Nanobody mutations against YbgF

The target is the Tol-pal system protein YbgF from Hyphomicrobiales.

Target sequence: MGPQVAALPSSGAPKDLFDLGSGQIQRQDYVAAEQTFRQFLTTYPSDRLVPEATYFLGESLFQRRDYKDAAENFLQVSTKYPNAPRAPEALLRLGQSLAALNEREAACATLGEVDRKYPRASSTVRQAVEREQKRAGC

Starting nanobody, numbered sequentially: QVQLVETGGGLVQPGGSLKLSCAASGSLADMSIHGWYRQAPGKQRELVATMLGDTSVSSEDSVKGRFTISRDNAKNTVYLQMNSLKPEDTAVYYCNALRFGYEYNRYWGQGTQVTVSS

Computed backbone of the complex, before any changes:
């Protein structure tokens, strides 16, 4: 996959698989969503939807309380795709995952980073950061 | 299987600088978060600097950007550059690493003493 002239904007198979996973999230089928987004990332690792697919894989794992794997995926969004639309939410979720793993100091540092790195994050995200900081004892 | 060993502590005058090293016996390339913590006598351990992945670094407000964490994968070593040292920075300093995923684990070093006094 070089820098040659690319095909038309991606539609079809990658988007179809992504939309399947999104529907699974919407109906809270996190077991299926995890499998679908893992398949997406394995099959289409360079697709433009990779940042959002990585986030939804993390969310599926988070909802299944697999915080170790959730943290890995949220970290990838936060560090590899810091400008992606869901990067602020991913950093919040990373902090929550660390708190669930009893990594209080790392969780507090991560949650504090949301406001520094994303000062224009939505009020919903900022309020969630404050709640999680309080809950973790930051 | 990873062991972390801190070196570089010692006595330094206020305003001085010190660079701590944290050598690893195993690969640091797979670590997800690195941190430097410190613990002064009678106080709880506190995080002073973190590195998320291999590129995103921050320091705590208590050190106000005077401390910088970095990593050299070729030397398998994490560093803490400490500048403008104050007596309040006197503590035992520990490095820490977290690995995520199914091989989740947390690693701590043994600590190195930093003393800032006249």
């Amino acid at each position: 996959m070089g820098p040659q002239v690319a095909a038309l904007p991606s539609s079809g198979a990658p988007k179809d698989l992504f939309d399947l996973g999104s529907g699974q999230i919407q109906r809270q089928d996190y077991v299926a969503a995890e499998q679908t987004f893992r398949q997406f990332l394995t099959t289409y690792p360079s697709d433009r939807l990779v940042p959002e697919a990585t986030y939804f894989l993390g969310e599926s794992l988070f909802q299944r309380r697999d915080y170790k794997d959730a943290a890995e995926n949220f970290l990838q969004v936060s560090t590899k795709y810091p400008n992606a639309p869901r990067a602020p939410e991913a950093l919040l979720r990373l902090g929550q995952s660390l708190a669930a793993l009893n990594e209080r100091e790392a969780a507090c540092a991560t949650l504090g980073e949301v406001d520094r790195k994303y000062p224009r994050a939505s009020s919903t995200v900022r309020q969630a950061v404050e709640r999680e900081q309080k809950r973790a004892g930051c | 299987q990873v062991q972390l060993v801190e070196t570089g502590g010692g006595l330094v005058q206020p305003g001085g600088s010190l660079k701590l090293s944290c050598a690893a016996s195993g690969s640091l390339a797979d670590m997800s978060i690195h941190g430097w913590y410190r613990q002064a006598p009678g106080k709880q351990r506190e995080l002073v600097a973190t590195m998320l992945g291999d590129t995103s670094v921050s320091s705590e407000d208590s050190v106000k950007g005077r401390f910088t964490i970095s990593r050299d994968n070729a030397k398998n070593t994490v560093y803490l550059q400490m500048n403008s040292l104050k007596p309040e920075d006197t503590a035992v300093y520990y490095c820490n690493a977290l690995r995520f995923g199914y091989e989740y684990n947390r690693y701590w070093g043994q600590g190195t003493q930093v003393t800032v006094s006249s």

All structures and binding effects here are computed predictions, not measurements.

Q: Is predicted binding enhanced by the nanobody mutations p.Leu98Asn and p.Arg106Ser?

A: No, greatly diminished. In CDR3, Leu98 originally rests against target Glu103, while Arg106 forms a salt bridge to it. The variant has no reliable pose, so the mutations cannot be judged separately. The starting sequence remains the working design.

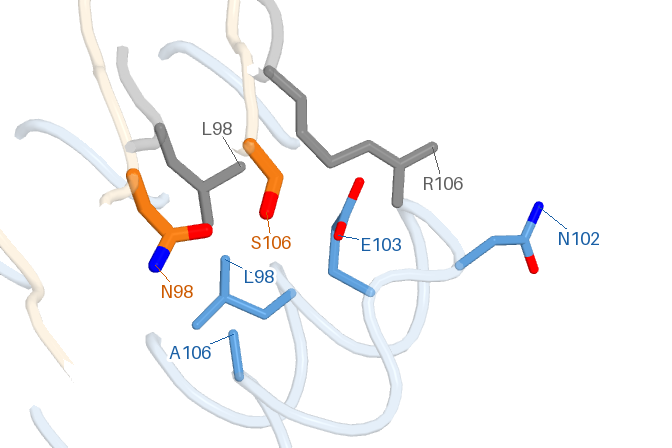
Mutations p.Leu98Asn and p.Arg106Ser near target Glu103, with old side chains gray, new ones orange and target residues blue. In every panel, a dashed line is a polar contact in that particular model; a bond that most other predictions lack is treated as absent in the text.

Q: Do p.Tyr102Pro and p.Arg106Ser leave predicted binding unchanged?

A: No, it goes up, and both are kept. Ser106 only grazes target Glu103, and Pro102 loses tyrosine's faint contact with target Asp69. Nanobody Ile33 gains target Leu75, while Phe100 loses target Leu94. These contacts hardly explain the improvement, though proline may stiffen CDR3. The salt bridge appears dispensable, which casts suspicion on Asn98 in the previous step.

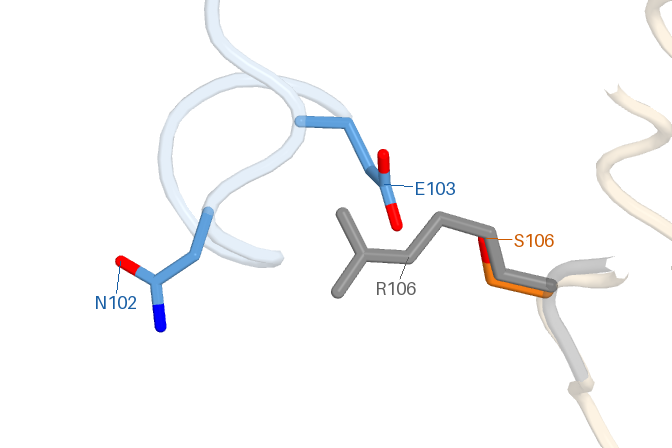
Mutation p.Arg106Ser beside target Asn102 and Glu103.

Q: Suppose someone swaps in p.Thr55Ile and p.Phe100Leu. Is that a predicted upgrade?

A: Yes, an upgrade, and both join the working design. In CDR2, Ile55 reaches target Thr79, where threonine has no stable partner. Leu100 retains target Ala71 and Glu72, although it and Ile33 lose target Leu75. Nanobody Gly101 gains a backbone hydrogen bond with target Lys68, and Pro102 meets target Asp69. Added nonpolar contact or a better-seated CDR3 could be responsible.

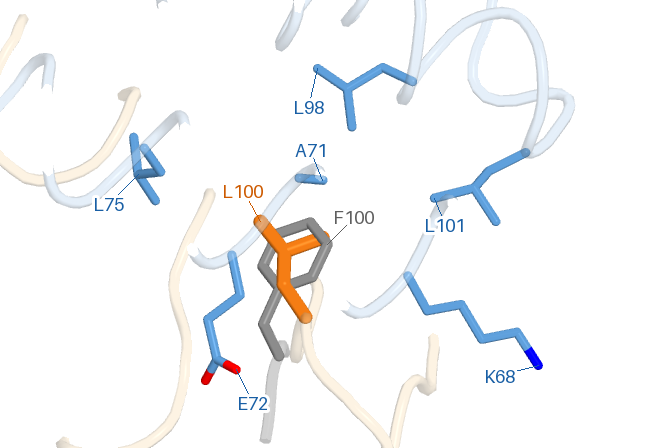
Mutation p.Phe100Leu among target Ala71, Glu72 and Leu75.

Q: What do p.Ile33Val and p.Gly53Leu do to predicted affinity?

A: They reduce it sharply. Shortening Ile33 in CDR1 removes its hydrophobic contact with target Leu98. Leu53 presses on target Thr79, which glycine merely brushes, and Tyr104 adds packing against target Glu103. The lost contact or crowding at position 53 may outweigh these additions.

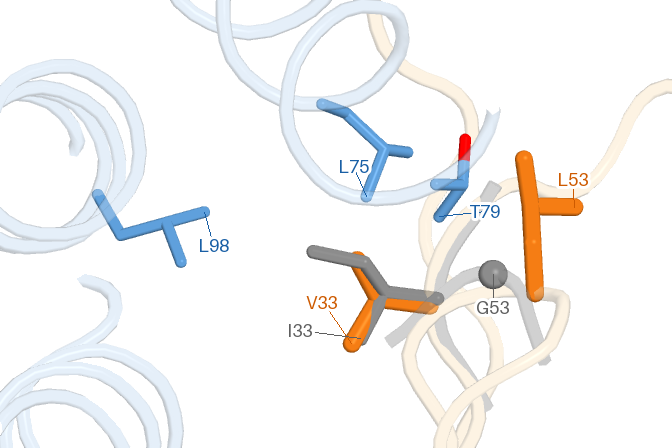
Mutations p.Gly53Leu and p.Ile33Val with target Leu75, Thr79 and Leu98.

Q: Is the variant with p.Ile33Leu, p.Ile55Gln and p.Tyr104Gly predicted to gain or lose affinity?

A: It loses a great deal. Leu33 still meets target Leu98, but Gln55 trades packing on target Thr79 for a hydrogen bond to target Lys117. Tyr104 lies against target Lys68 and Leu101 and hydrogen-bonds to target Glu103; glycine offers only a backbone bond to that lysine. Nanobody Leu52 also leaves target Thr110. The new polar contacts, including Ser32 with target Glu72, seem a poor substitute for packing.

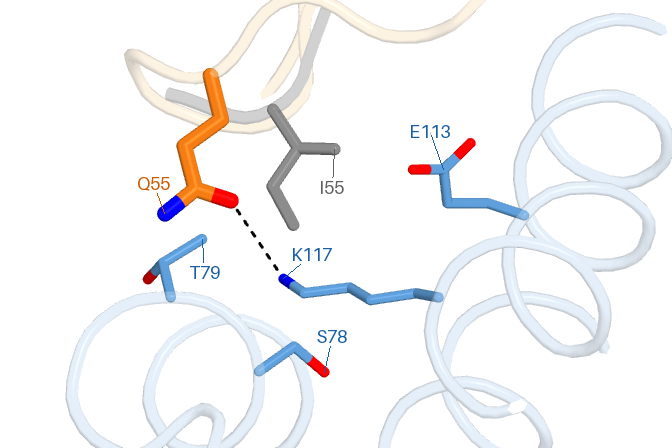
Mutation p.Ile55Gln near target Thr79 and Lys117.

Q: What is the expected affinity change with p.Val57Leu and p.Tyr104Ser?

A: A large decrease. Leu57 in CDR2 covers target Ala109 and Glu113 as valine does. Ser104 keeps target Lys68 but loses target Leu101 and the hydrogen bond to target Glu103, making the missing tyrosine the likelier cause.

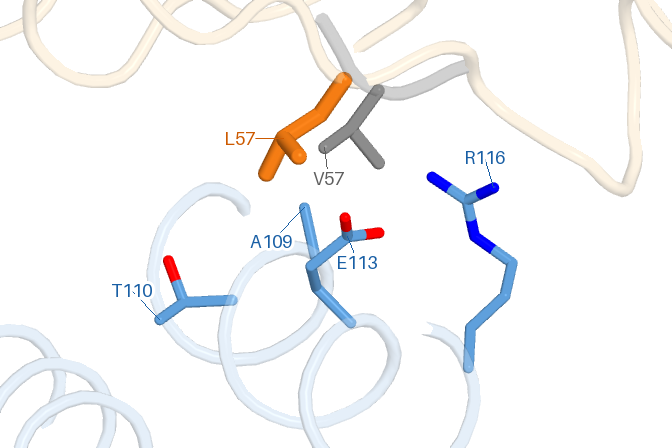
Mutation p.Val57Leu beside target Ala109 and Glu113.

Q: Do p.Ser32Glu and p.Leu98Ser enhance predicted binding?

A: No, it is much diminished. Glu32 in CDR1 makes fuller contact with target Leu75 than serine does, but brings negative charge near target Glu72. Ser98 scarcely reaches target Glu103, and Ile33 loses the target's Leu98. Both repulsion and thinner packing are plausible costs.

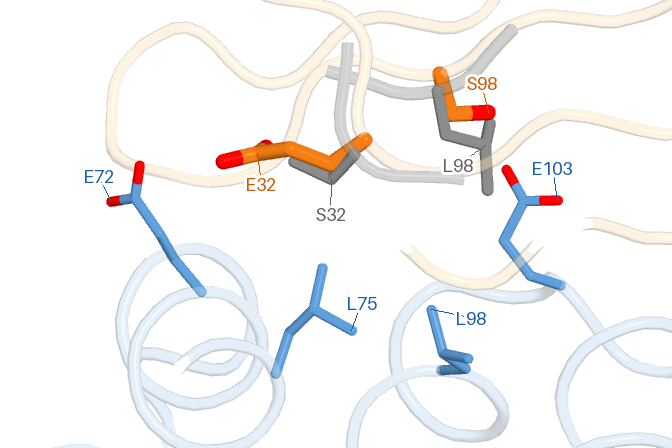
Mutations p.Ser32Glu and p.Leu98Ser with target Glu72, Leu75 and Glu103.

Q: Is predicted binding unchanged by p.Leu52Asn and p.Gly101Tyr?

A: No, it falls steeply, and no dependable pose emerges. In the working design, Leu52 sits against target Thr110 and Gly101 pairs backbone to backbone with target Lys68. Polarity at the first position or bulk at the second could disrupt the fit.

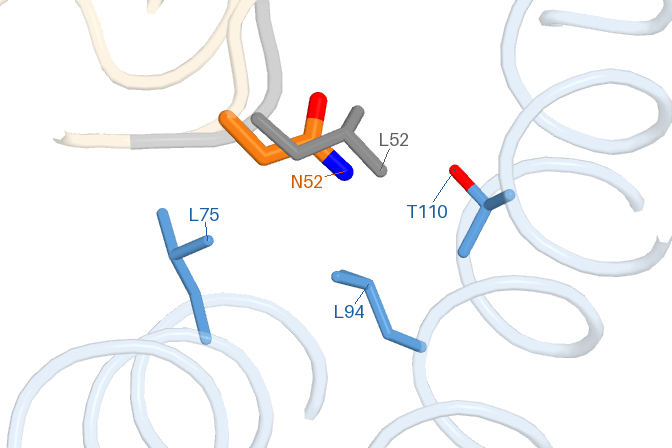
Mutation p.Leu52Asn near target Leu75, Leu94 and Thr110.

Q: Would swapping in p.Met31Leu, p.Ser32Asp and p.Val57Ile be a predicted upgrade?

A: Yes, and all three are carried forward. Position 31 has no consistent target contact with either residue. Asp32 turns serine's glancing touch on target Leu75 into packing, apparently without glutamate's close approach to target Glu72. Ile57 keeps target Ala109 and Glu113 while adding a carbon to valine's branched shape. Snugger packing may help, but no single mutation can be credited.

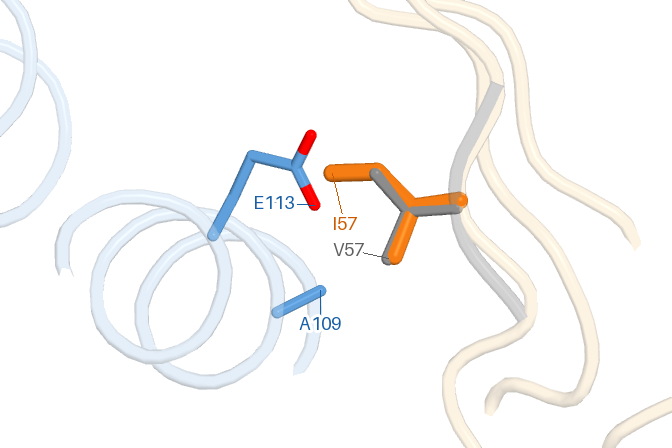
Mutation p.Val57Ile beside target Ala109 and Glu113.

Q: What do p.Leu52Phe and p.Tyr104Lys do to expected affinity?

A: They reduce it severely, leaving the pose uncertain. Phenylalanine may be too large for leucine's place at target Thr110. Lysine could in principle pair with target Glu103, but it replaces the ring lying on target Lys68 and Leu101, and might repel that lysine.

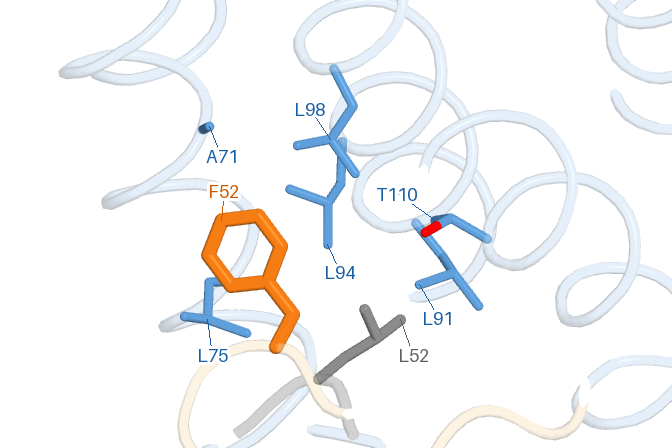
Mutation p.Leu52Phe near target Leu94, Leu98 and Thr110.

Q: Does modelled affinity rise or fall with p.Leu100Tyr and p.Ser106Arg?

A: It falls a long way, even though Arg106 restores the salt bridge to target Glu103. Leu100 by now touches target Ala71, Glu72 and Leu75. Tyr100 keeps the first two but exchanges Leu75 for target Leu98 and Leu101, while Tyr104 loses that same Leu101. The two tyrosines may compete for space.

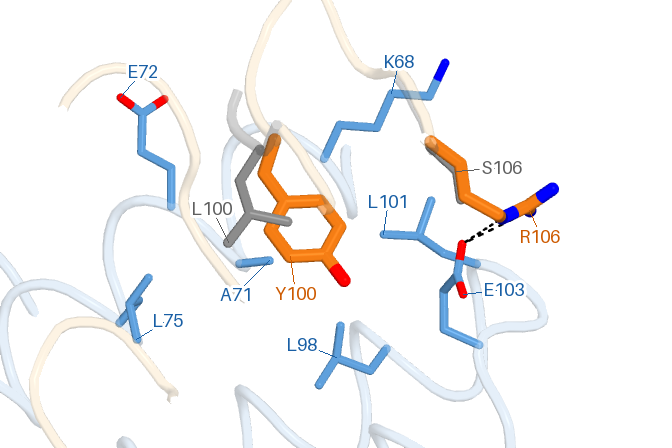
Mutations p.Leu100Tyr and p.Ser106Arg with target Leu75, Leu101 and Glu103.

Q: What affinity change is expected from p.Asp54Leu and p.Ile57Asn?

A: A decrease. Leu54 loses aspartate's light touch on target Thr79. Asn57 hydrogen-bonds to target Glu113 in place of isoleucine's packing there and on target Ala109. Framework Leu47 also loses its backbone hydrogen bond to target Glu105. Again, a polar bond seems not to repay lost packing.

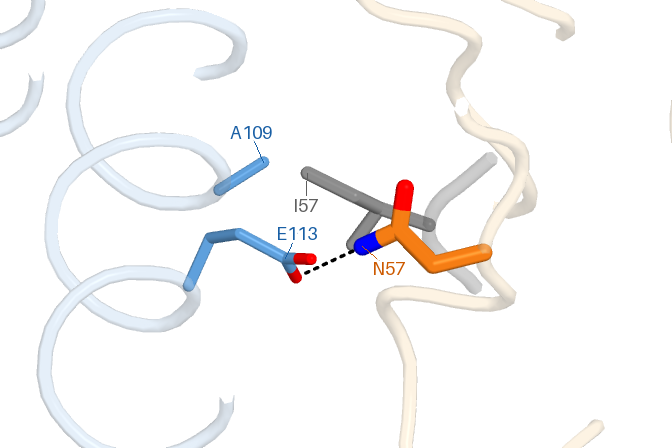
Mutation p.Ile57Asn beside target Ala109 and Glu113.

Q: Is predicted binding enhanced by p.Leu52Asn, p.Leu100Arg and p.Tyr104Phe?

A: No, it is heavily diminished, with no trustworthy pose. The mutations put a polar group in place of the leucine at target Thr110, a charge in place of the leucine at target Leu75, and remove the hydroxyl available to target Glu103. Their separate costs are unknown.

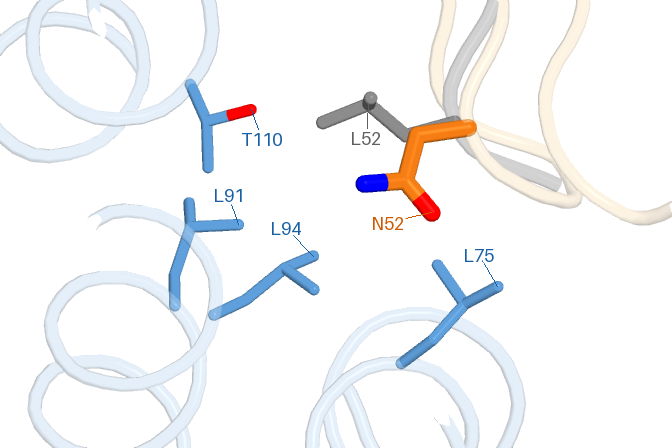
Mutation p.Leu52Asn, laid onto the working design's pose, near target Leu94 and Thr110.

Q: Do p.Ile55Arg and p.Gly101Tyr leave computed binding unchanged?

A: No, it goes far down. Ile55 now lies against target Ser78, Thr79 and Glu113; arginine instead brings positive charge near target Lys117. Tyr101 touches target Glu72 but lacks the backbone bond to target Lys68. Nanobody Ile57 and Leu100 lose target Ala109 and Leu75 respectively, and Leu47 loses its hydrogen bond, suggesting a broadly disturbed fit.

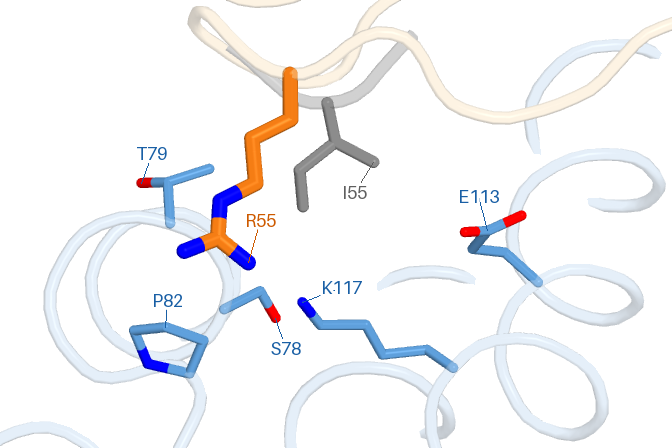
Mutation p.Ile55Arg near target Thr79, Glu113 and Lys117.

Q: Suppose p.Leu98Lys and p.Gly101Arg go in. Is that a predicted upgrade?

A: No, a major downgrade. Lys98 keeps leucine's contact with target Glu103 and adds a salt bridge. Arg101 meets target Glu72 and forms a salt bridge with target Asp69, but approaches target Arg38 and forfeits the backbone bond to target Lys68. Nanobody Leu100 and Pro102 lose target Leu75 and Asp69 respectively. Matching charges apparently cannot offset the repulsion and altered loop fit.

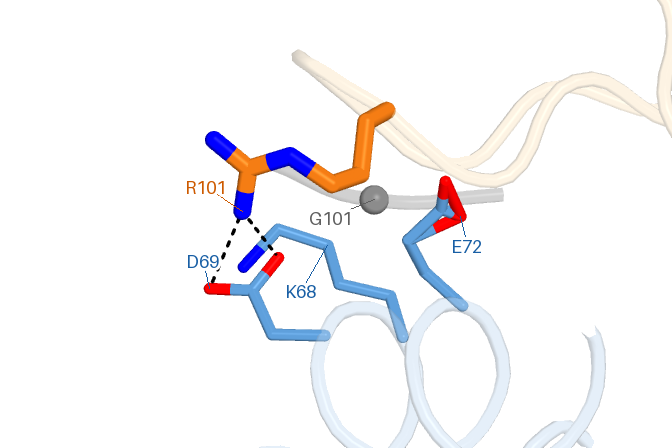
Mutation p.Gly101Arg with target Lys68, Asp69 and Glu72.

Q: What do p.Asp32Glu and p.Gly53Phe do to predicted affinity?

A: They reduce it. Glu32 retains target Leu75, but its longer side chain carries negative charge close to target Glu72. Phe53 covers target Leu75 and Thr79, which glycine only skims, yet Leu47 loses its hydrogen bond to target Glu105. Repulsion or extra bulk may shift the nanobody.

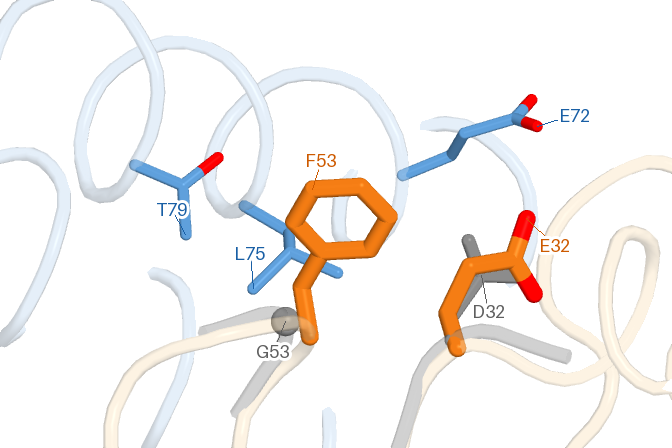
Mutations p.Asp32Glu and p.Gly53Phe with target Glu72, Leu75 and Thr79.

The best design comes from step 9 and carries p.Met31Leu, p.Ser32Asp, p.Thr55Ile, p.Val57Ile, p.Phe100Leu, p.Tyr102Pro and p.Arg106Ser. It is predicted to bind far better than the starting nanobody, with a confidently modelled interface.

Final sequence: QVQLVETGGGLVQPGGSLKLSCAASGSLADLDIHGWYRQAPGKQRELVATMLGDISISSEDSVKGRFTISRDNAKNTVYLQMNSLKPEDTAVYYCNALRLGPEYNSYWGQGTQVTVSS

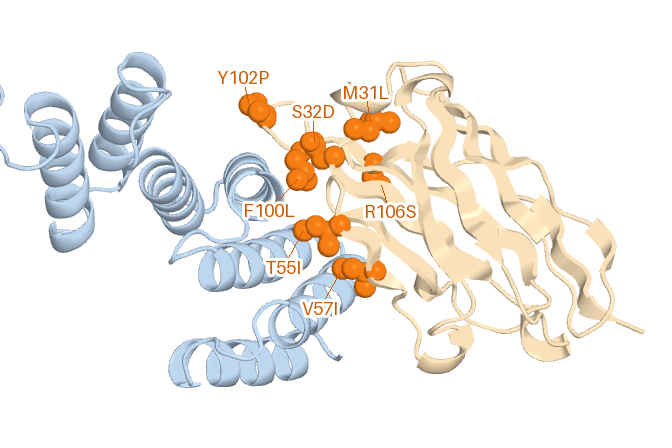
The final complex, with the target pale blue, the nanobody pale orange and side chains that differ from the start as orange spheres.

Because the mutations come in groups, preferences at single positions are inferences. The predictions favor medium-sized aliphatic side chains against this mostly helical surface: Ile33 on target Leu98, Leu52 on target Thr110, Ile55 on target Ser78, Thr79 and Glu113, Ile57 on target Ala109 and Glu113, Leu98 on target Glu103, and Leu100 on target Ala71, Glu72 and Leu75. They also favor Tyr104, which combines packing on target Lys68 and Leu101 with a hydrogen bond to target Glu103. Backbone bonds from Gly101 to target Lys68 and Leu47 to target Glu105 complete the fit, along with Asp32 on target Leu75 and Pro102 on target Asp69.

The predictions disfavor bulk at nanobody positions 53 and 101, glutamate at 32 near target Glu72, and arginine at 55 near target Lys117. Although the site is rich in charged residues, they argue against giving up close packing for new salt bridges or hydrogen bonds.